User: Which surface of the target does this binder cover? The target is the phosphocarrier protein HPr from Sporomusaceae, and the binder is a 94-residue minibinder.

Target: MIVEGILQNSSGFHIRPAQLFVEKANQFKASVTVRAGTGAAADGKSILGLMTLGLEFGARVVIETSGEDETAAAQSLLALMNSKFGEE

Starting binder: RISREEAIDLINSLAMDYPQAKAKADPSGNYSPAELRFIERMIRGYQVLMAMPGATDEEALEVIREVFAGEEMQRPLQLIRDDPAYRYLMRVLQ

In silico complex, binder last:
Amino acid sequence: MIVEGILQNSSGFHIRPAQLFVEKANQFKASVTVRAGTGAAADGKSILGLMTLGLEFGARVVIETSGEDETAAAQSLLALMNSKFGEE
Amino acid sequence: RISREEAIDLINSLAMDYPQAKAKADPSGNYSPAELRFIERMIRGYQVLMAMPGATDEEALEVIREVFAGEEMQRPLQLIRDDPAYRYLMRVLQ
């Protein structure tokens, strides 16, 4: 399953947003890949991988999931991003 | 004795577990400059390991040693000293 979003939180994918993303992703059995608009990709279950992408406010993000619960995973992760990881 | 893949997994585990322990120990959630340098050092070590797909066990161990070298990197680790990932790190660094 592939969904696209834009990072709406001012801090982007730094420590806390990356941690929250990984915590959510780990609730699902599906594999999770996060792709930057530049084409770089990271394991969505790796906090250091996510932080290396350098994604900031306004960056286009592709979330790709694969597995038994891939739809629920993609929807939950996109919703987390759209909620700005609980940041204003 | 740590393979490249094991080193990547170890440093990811430490980077995941530290923010959780930090939030518990300091509800403000504010990271000091020293804590930010600690996180940045782990990011750099991860990047080095990812750039070396053919790294030997000795090369991977040296990256881990460099990431956690010095008292300023060891001090933040005390927050998670009871964490299995910390214990594994200490065994690797022996």
């Amino acid at each position: 399953m592939i969904v696209e979003g834009i990072l709406q939180n001012s801090s982007g994918f730094h420590i806390r947003p990356a941690q929250l993303f990984v915590e959510k992703a780990n609730q699902f059995k599906a594999s999770v890949t996060v792709r930057a608009g530049t084409g770089a990709a990271a394991d969505g279950k790796s906090i250091l991988g996510l932080m290396t992408l350098g994604l900031e406010f306004g960056a286009r993000v592709v979330i790709e999931t694969s597995g038994e619960d891939e739809t629920a995973a993609a929807q939950s992760l996109l919703a987390l991003m759209n909620s700005k990881f609980g940041e204003e | 004795r740590i393979s490249r893949e094991e080193a990547i997994d170890l440093i990811n585990s430490l980077a995941m577990d530290y923010p959780q322990a930090k939030a518990k120990a300091d509800p403000s959630g504010n990271y000091s400059p020293a804590e930010l340098r600690f996180i940045e050092r782990m990011i750099r070590g991860y990047q080095v390991l990812m750039a070396m797909p053919g790294a030997t066990d000795e090369e991977a161990l040296e990256v881990i040693r460099e990431v956690f070298a010095g008292e300023e990197m060891q001090r933040p680790l005390q927050l998670i000293r009871d964490d299995p990932a910390y214990r594994y790190l200490m065994r690797v660094l022996q």

Reply: It covers a mostly helical, largely hydrophobic patch. Target I15, Q19, V22 and E23 form one part, and I47, L48, G49, M51 and T52 form the other, beside the loop residue S46. The binder meets it with helices 1 and 2 and the loop between them. Every structure and outcome here reflects how a prediction model sees the interface, and none is a laboratory measurement.

User: What does I11→L do in binder helix 1?

Reply: Predicted binding is stronger. Isoleucine rests against target L48, whereas leucine only grazes it, but the neighbouring binder N12 gains a hydrogen bond to the backbone of target I47. The different branching may let that neighbour settle better. L11 is carried forward.

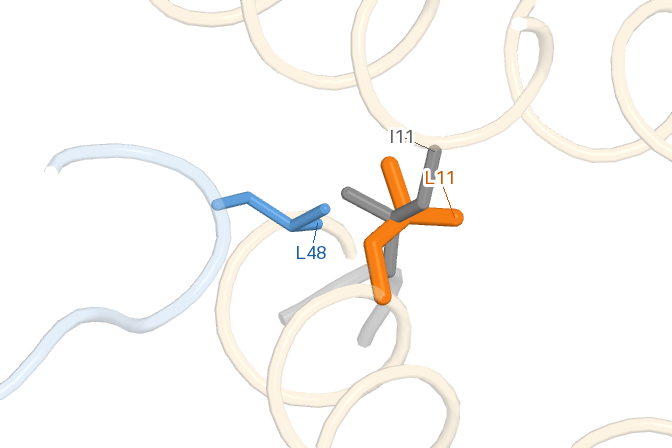
I11→L beside target L48, with the old side chain gray, the new one orange and target residues blue. Throughout, dashed lines are the polar contacts of just the one model drawn; some don't hold up in repeat predictions, and the text doesn't count them.

User: And M16→S, further along that helix?

Reply: It makes predicted binding much weaker than in the best design so far. Methionine lies across target Q19, V22 and I47, while serine scarcely reaches Q19 and I47. Binder N12 also loses its bond to target I47, and binder I39 leaves target M51. Serine is probably too short and polar to cover this surface.

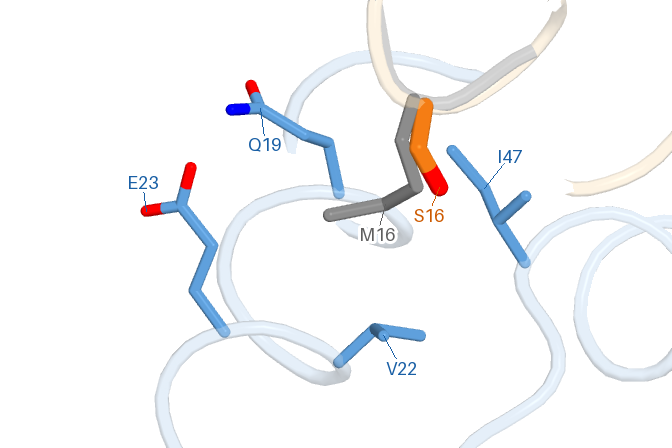
M16→S with target Q19, V22, E23 and I47.

User: How does P19→Y fare, also in helix 1?

Reply: Binding is predicted to be far weaker. Tyrosine keeps proline's contacts with target I15 and Q19 and adds I47 and M51, while binder I39 loses M51. The ring may intrude on helix 2's packing, though the contacts alone don't explain so large a drop.

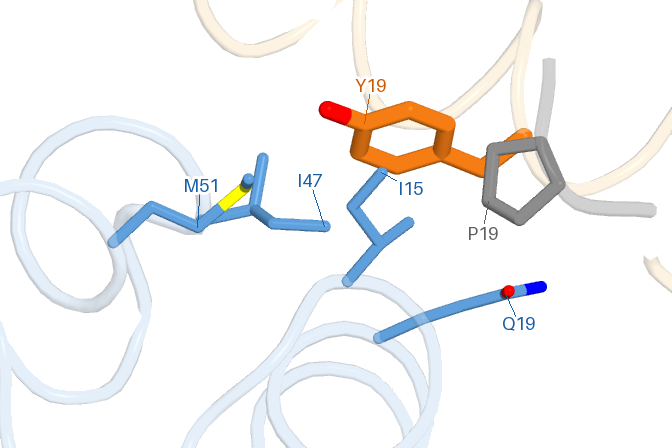
P19→Y with target I15, Q19, I47 and M51.

User: What about a charged residue, M16→D?

Reply: The prediction is much weaker binding. Aspartate finds no lasting contact to replace methionine's packing on target Q19, V22 and I47. Binder N12 also loses its bond to target I47 and its packing against L48. A short, charged group is costly to strip of water, which probably makes it a poor partner here.

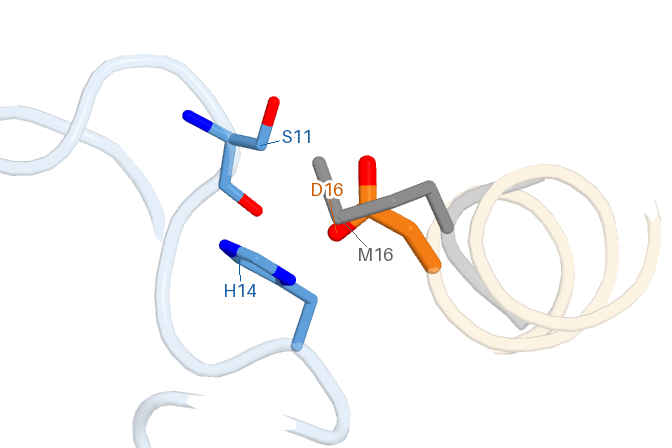
M16→D, with the old binder laid onto the new pose and target S11 and H14 drawn.

User: What happens with Q47→L in binder helix 2?

Reply: Predicted binding becomes far weaker. Glutamine sits against target T52, but with leucine the binder adopts a different pose, in which the new side chain just brushes target Q19. The polar glutamine may help set the orientation, although the shift makes a local cause hard to identify.

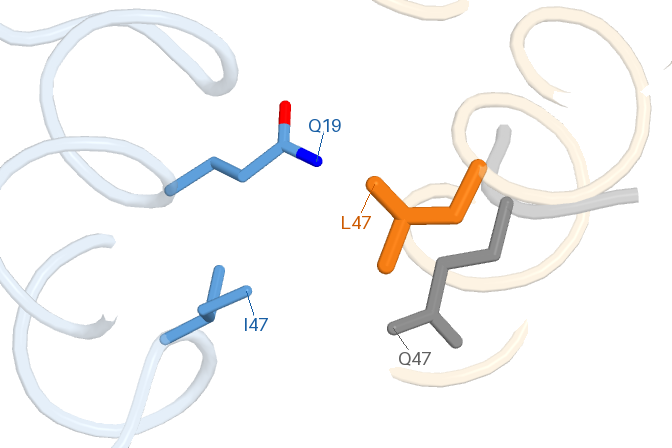
Q47→L, with the old binder laid onto the new pose and target Q19 and I47 drawn.

User: And I39→F, in the same helix?

Reply: This mutation gives stronger predicted binding. Phenylalanine touches target I15 and M51, just as isoleucine does. With the partners unchanged, a plausible inference is that the broader ring fills the space against these hydrophobic side chains more fully. The best design so far now carries L11 and F39.

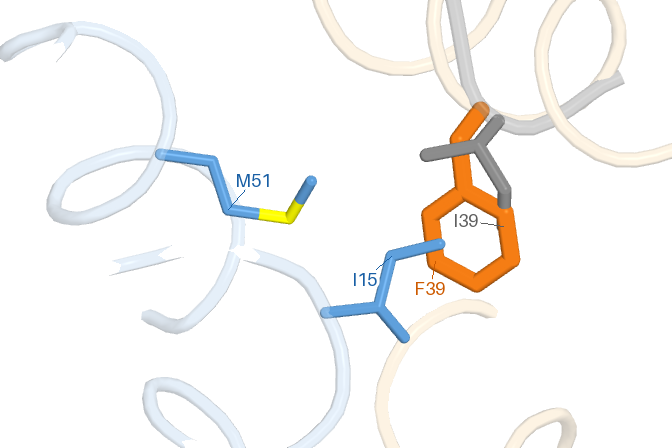
I39→F with target I15 and M51.

User: What does N12→V in helix 1 do to that design?

Reply: Its predicted binding is much weaker. Asparagine nestles against target S46 and L48, hydrogen bonding to S46 and to the backbone of I47 and L48. Valine retains only the packing on L48. Its side chain cannot form hydrogen bonds, so those target groups are probably left poorly satisfied.

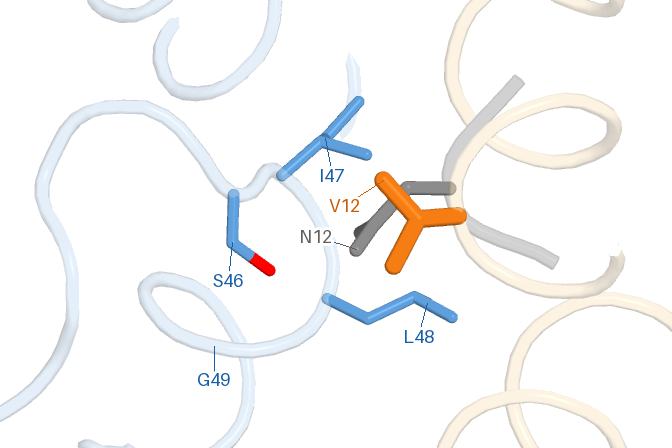
N12→V with target S46, I47, L48 and G49.

User: How does the trial of I43→D in helix 2 turn out?

Reply: Weaker binding is predicted. Isoleucine's contact with target M51 gives way to a hydrogen bond from aspartate to target T52, and binder Y46 no longer rests on T52. The new bond apparently does not repay the lost packing.

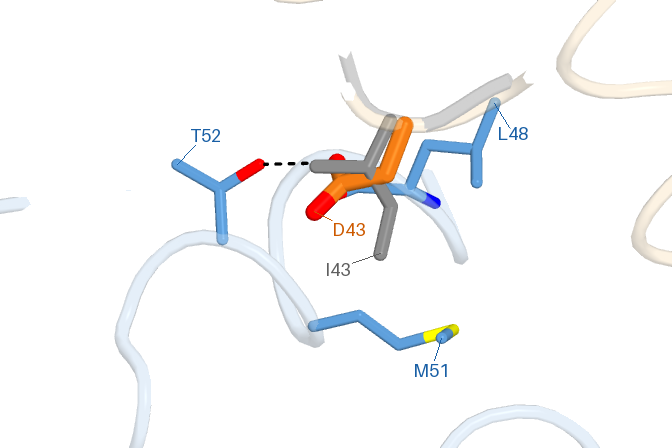
I43→D with target L48, M51 and T52.

User: What about N12→L?

Reply: Leucine leaves predicted binding far weaker. Like valine, it touches target L48 but gives up the hydrogen bonds to S46 and the adjoining backbone. Leucine is close to asparagine in size, which suggests that the amide chemistry is what matters.

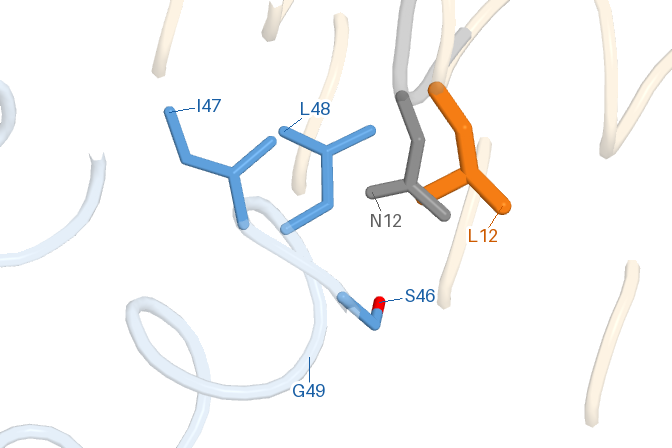
N12→L with target S46, I47, L48 and G49.

User: And A15→L in binder helix 1?

Reply: Modelled binding is much weaker. Alanine touches target L48, and leucine extends to I15, I47 and M51 as well. Binder M16 gains a backbone hydrogen bond to target Q19, and binder I43 picks up target L48. However, binder F39 loses target M51 and binder M42 loses target L48. The larger side chain seems to make its contacts by disturbing the fit around it.

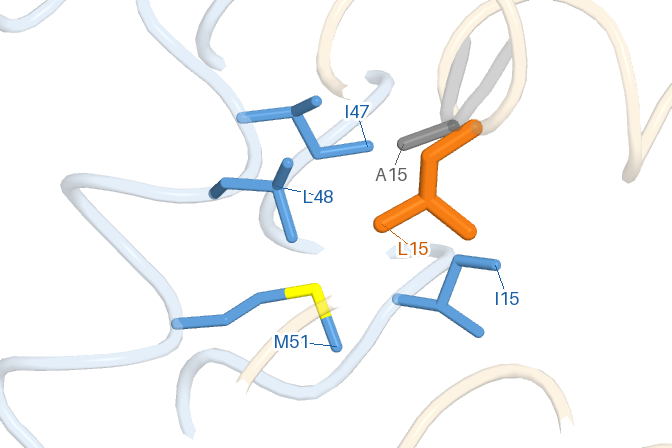
A15→L with target I15, I47, L48 and M51.

User: What follows from I43→A?

Reply: Far weaker binding, according to the prediction. Alanine loses isoleucine's hold on target M51 and only skims L48 and T52, and binder Y46 again comes away from target T52. Both replacements suggest that hydrophobic bulk is useful here, with aspartate's hydrogen bond perhaps softening its loss.

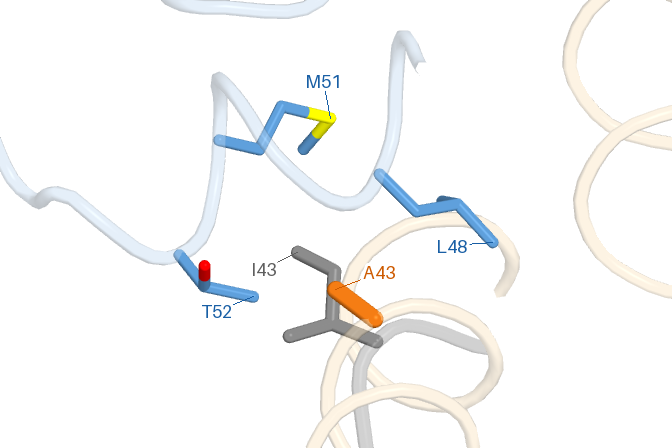
I43→A with target L48, M51 and T52.

User: How about Y31→R in the binder's loop?

Reply: Predicted binding is weaker than in the best design so far. Tyrosine leans on target I15, whereas arginine makes only glancing contact with H14 and I15. A flexible, charged chain probably covers that isoleucine less well than a flat ring does.

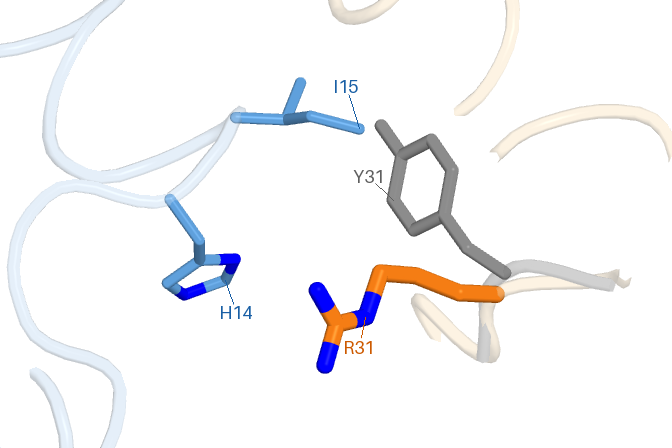
Y31→R with target H14 and I15.

User: And N12→R?

Reply: Binding is expected to be much weaker. Asparagine has a defined seat against target S46, I47 and L48, but with arginine the binder cannot be placed reliably, so there are no new contacts to interpret. Arginine can donate hydrogen bonds, yet it may be too long for this site.

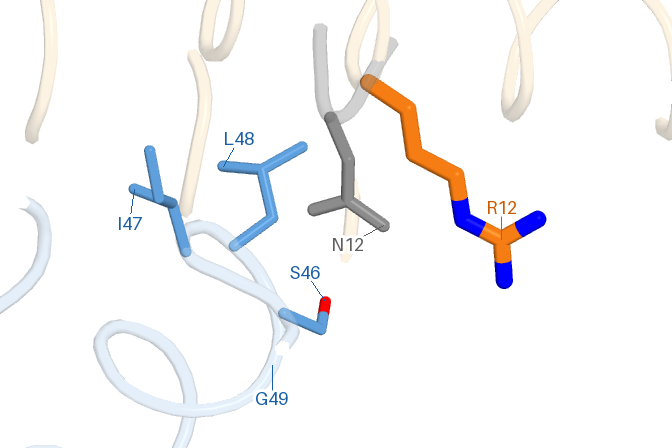
N12→R with target S46, I47, L48 and G49.

User: What does Y31→V do?

Reply: It yields weaker predicted binding. Valine hardly reaches target I15, which tyrosine covers. Taken with the arginine trial, this suggests that neither hydrophobicity nor length is enough alone, and that the ring supplies both.

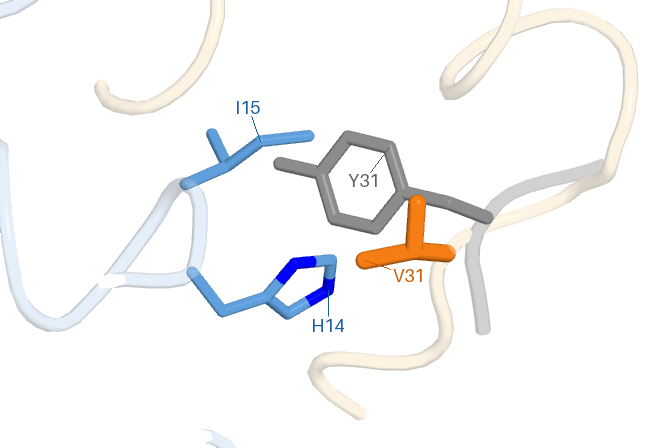
Y31→V with target H14 and I15.

User: How does M16→Y compare?

Reply: Predicted binding comes out weaker. Tyrosine keeps methionine's contacts with target Q19 and V22 but trades I47 for E23. Retaining some packing may be why the penalty is milder than with serine or aspartate, while flexible methionine seems better able to reach target I47.

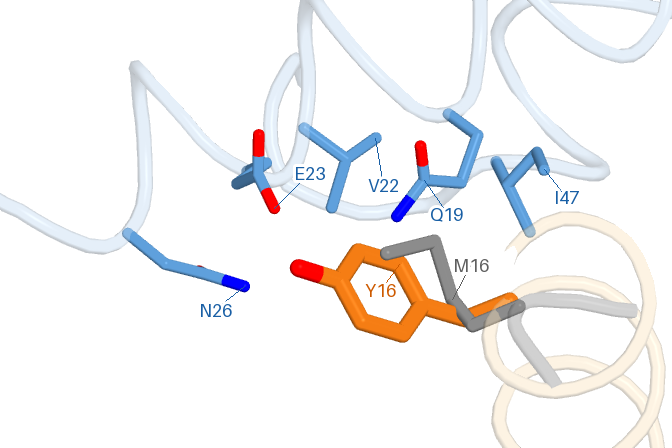
M16→Y with target Q19, V22, E23, N26 and I47.

User: And A15→T?

Reply: With threonine, predicted binding is far weaker. It touches target L48 as alanine does, but binder N12 loses its packing on target S46 and L48 and its bond to the L48 backbone. As with leucine, added bulk appears to unsettle the neighbours, here one helical turn away.

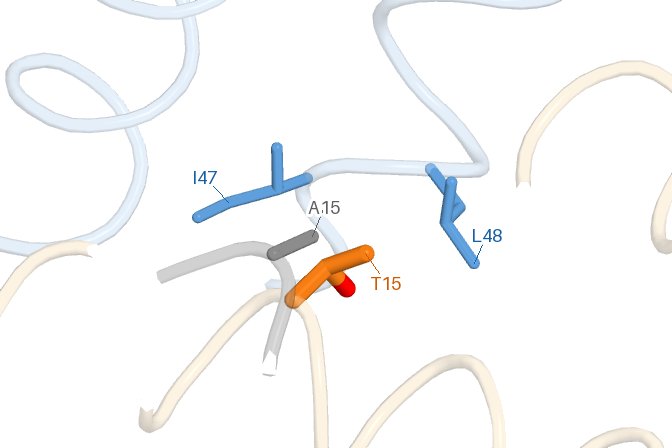
A15→T with target I47 and L48.

User: Which design is best overall?

Reply: The one carrying I11→L and I39→F. Its predicted binding is much stronger than the starting binder's, and its interface is modelled with confidence.

Final binder: RISREEAIDLLNSLAMDYPQAKAKADPSGNYSPAELRFFERMIRGYQVLMAMPGATDEEALEVIREVFAGEEMQRPLQLIRDDPAYRYLMRVLQ

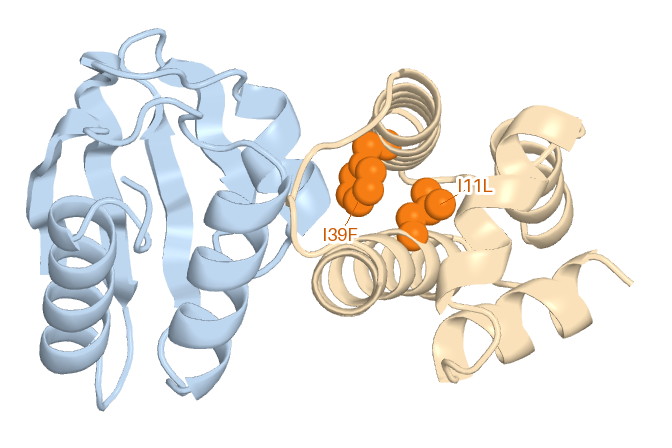
The whole final complex, with the target pale blue, the binder pale orange and the changed side chains, L11 and F39, as orange spheres.

User: What does this target want from a binder?

Reply: The predictions favor a precise polar anchor amid closely fitted hydrophobic packing. On binder helix 1, that means asparagine at 12 to bond with target S46 and the I47 and L48 backbone, and leucine over isoleucine at 11. They also favor a small alanine at 15 against target L48, a flexible methionine at 16 across target Q19, V22 and I47, and compact proline over tyrosine at 19.

In the binder's loop and helix 2, they favor aromatic rings at 31 and 39 against target I15, with binder F39 and a bulky, hydrophobic I43 covering target M51. Binder Q47 is preferred to leucine beside target T52. Binder M42 and Y46 also meet target L48, and Y46 hydrogen bonds to target S46, though no trial varies either.

The changes to avoid in the binder are replacing the amide at 12, enlarging 15 or 19, shortening or charging 16 or 43, and removing the ring at 31. A side chain that touches more of the target can still weaken predicted binding, so check what its neighbours lose.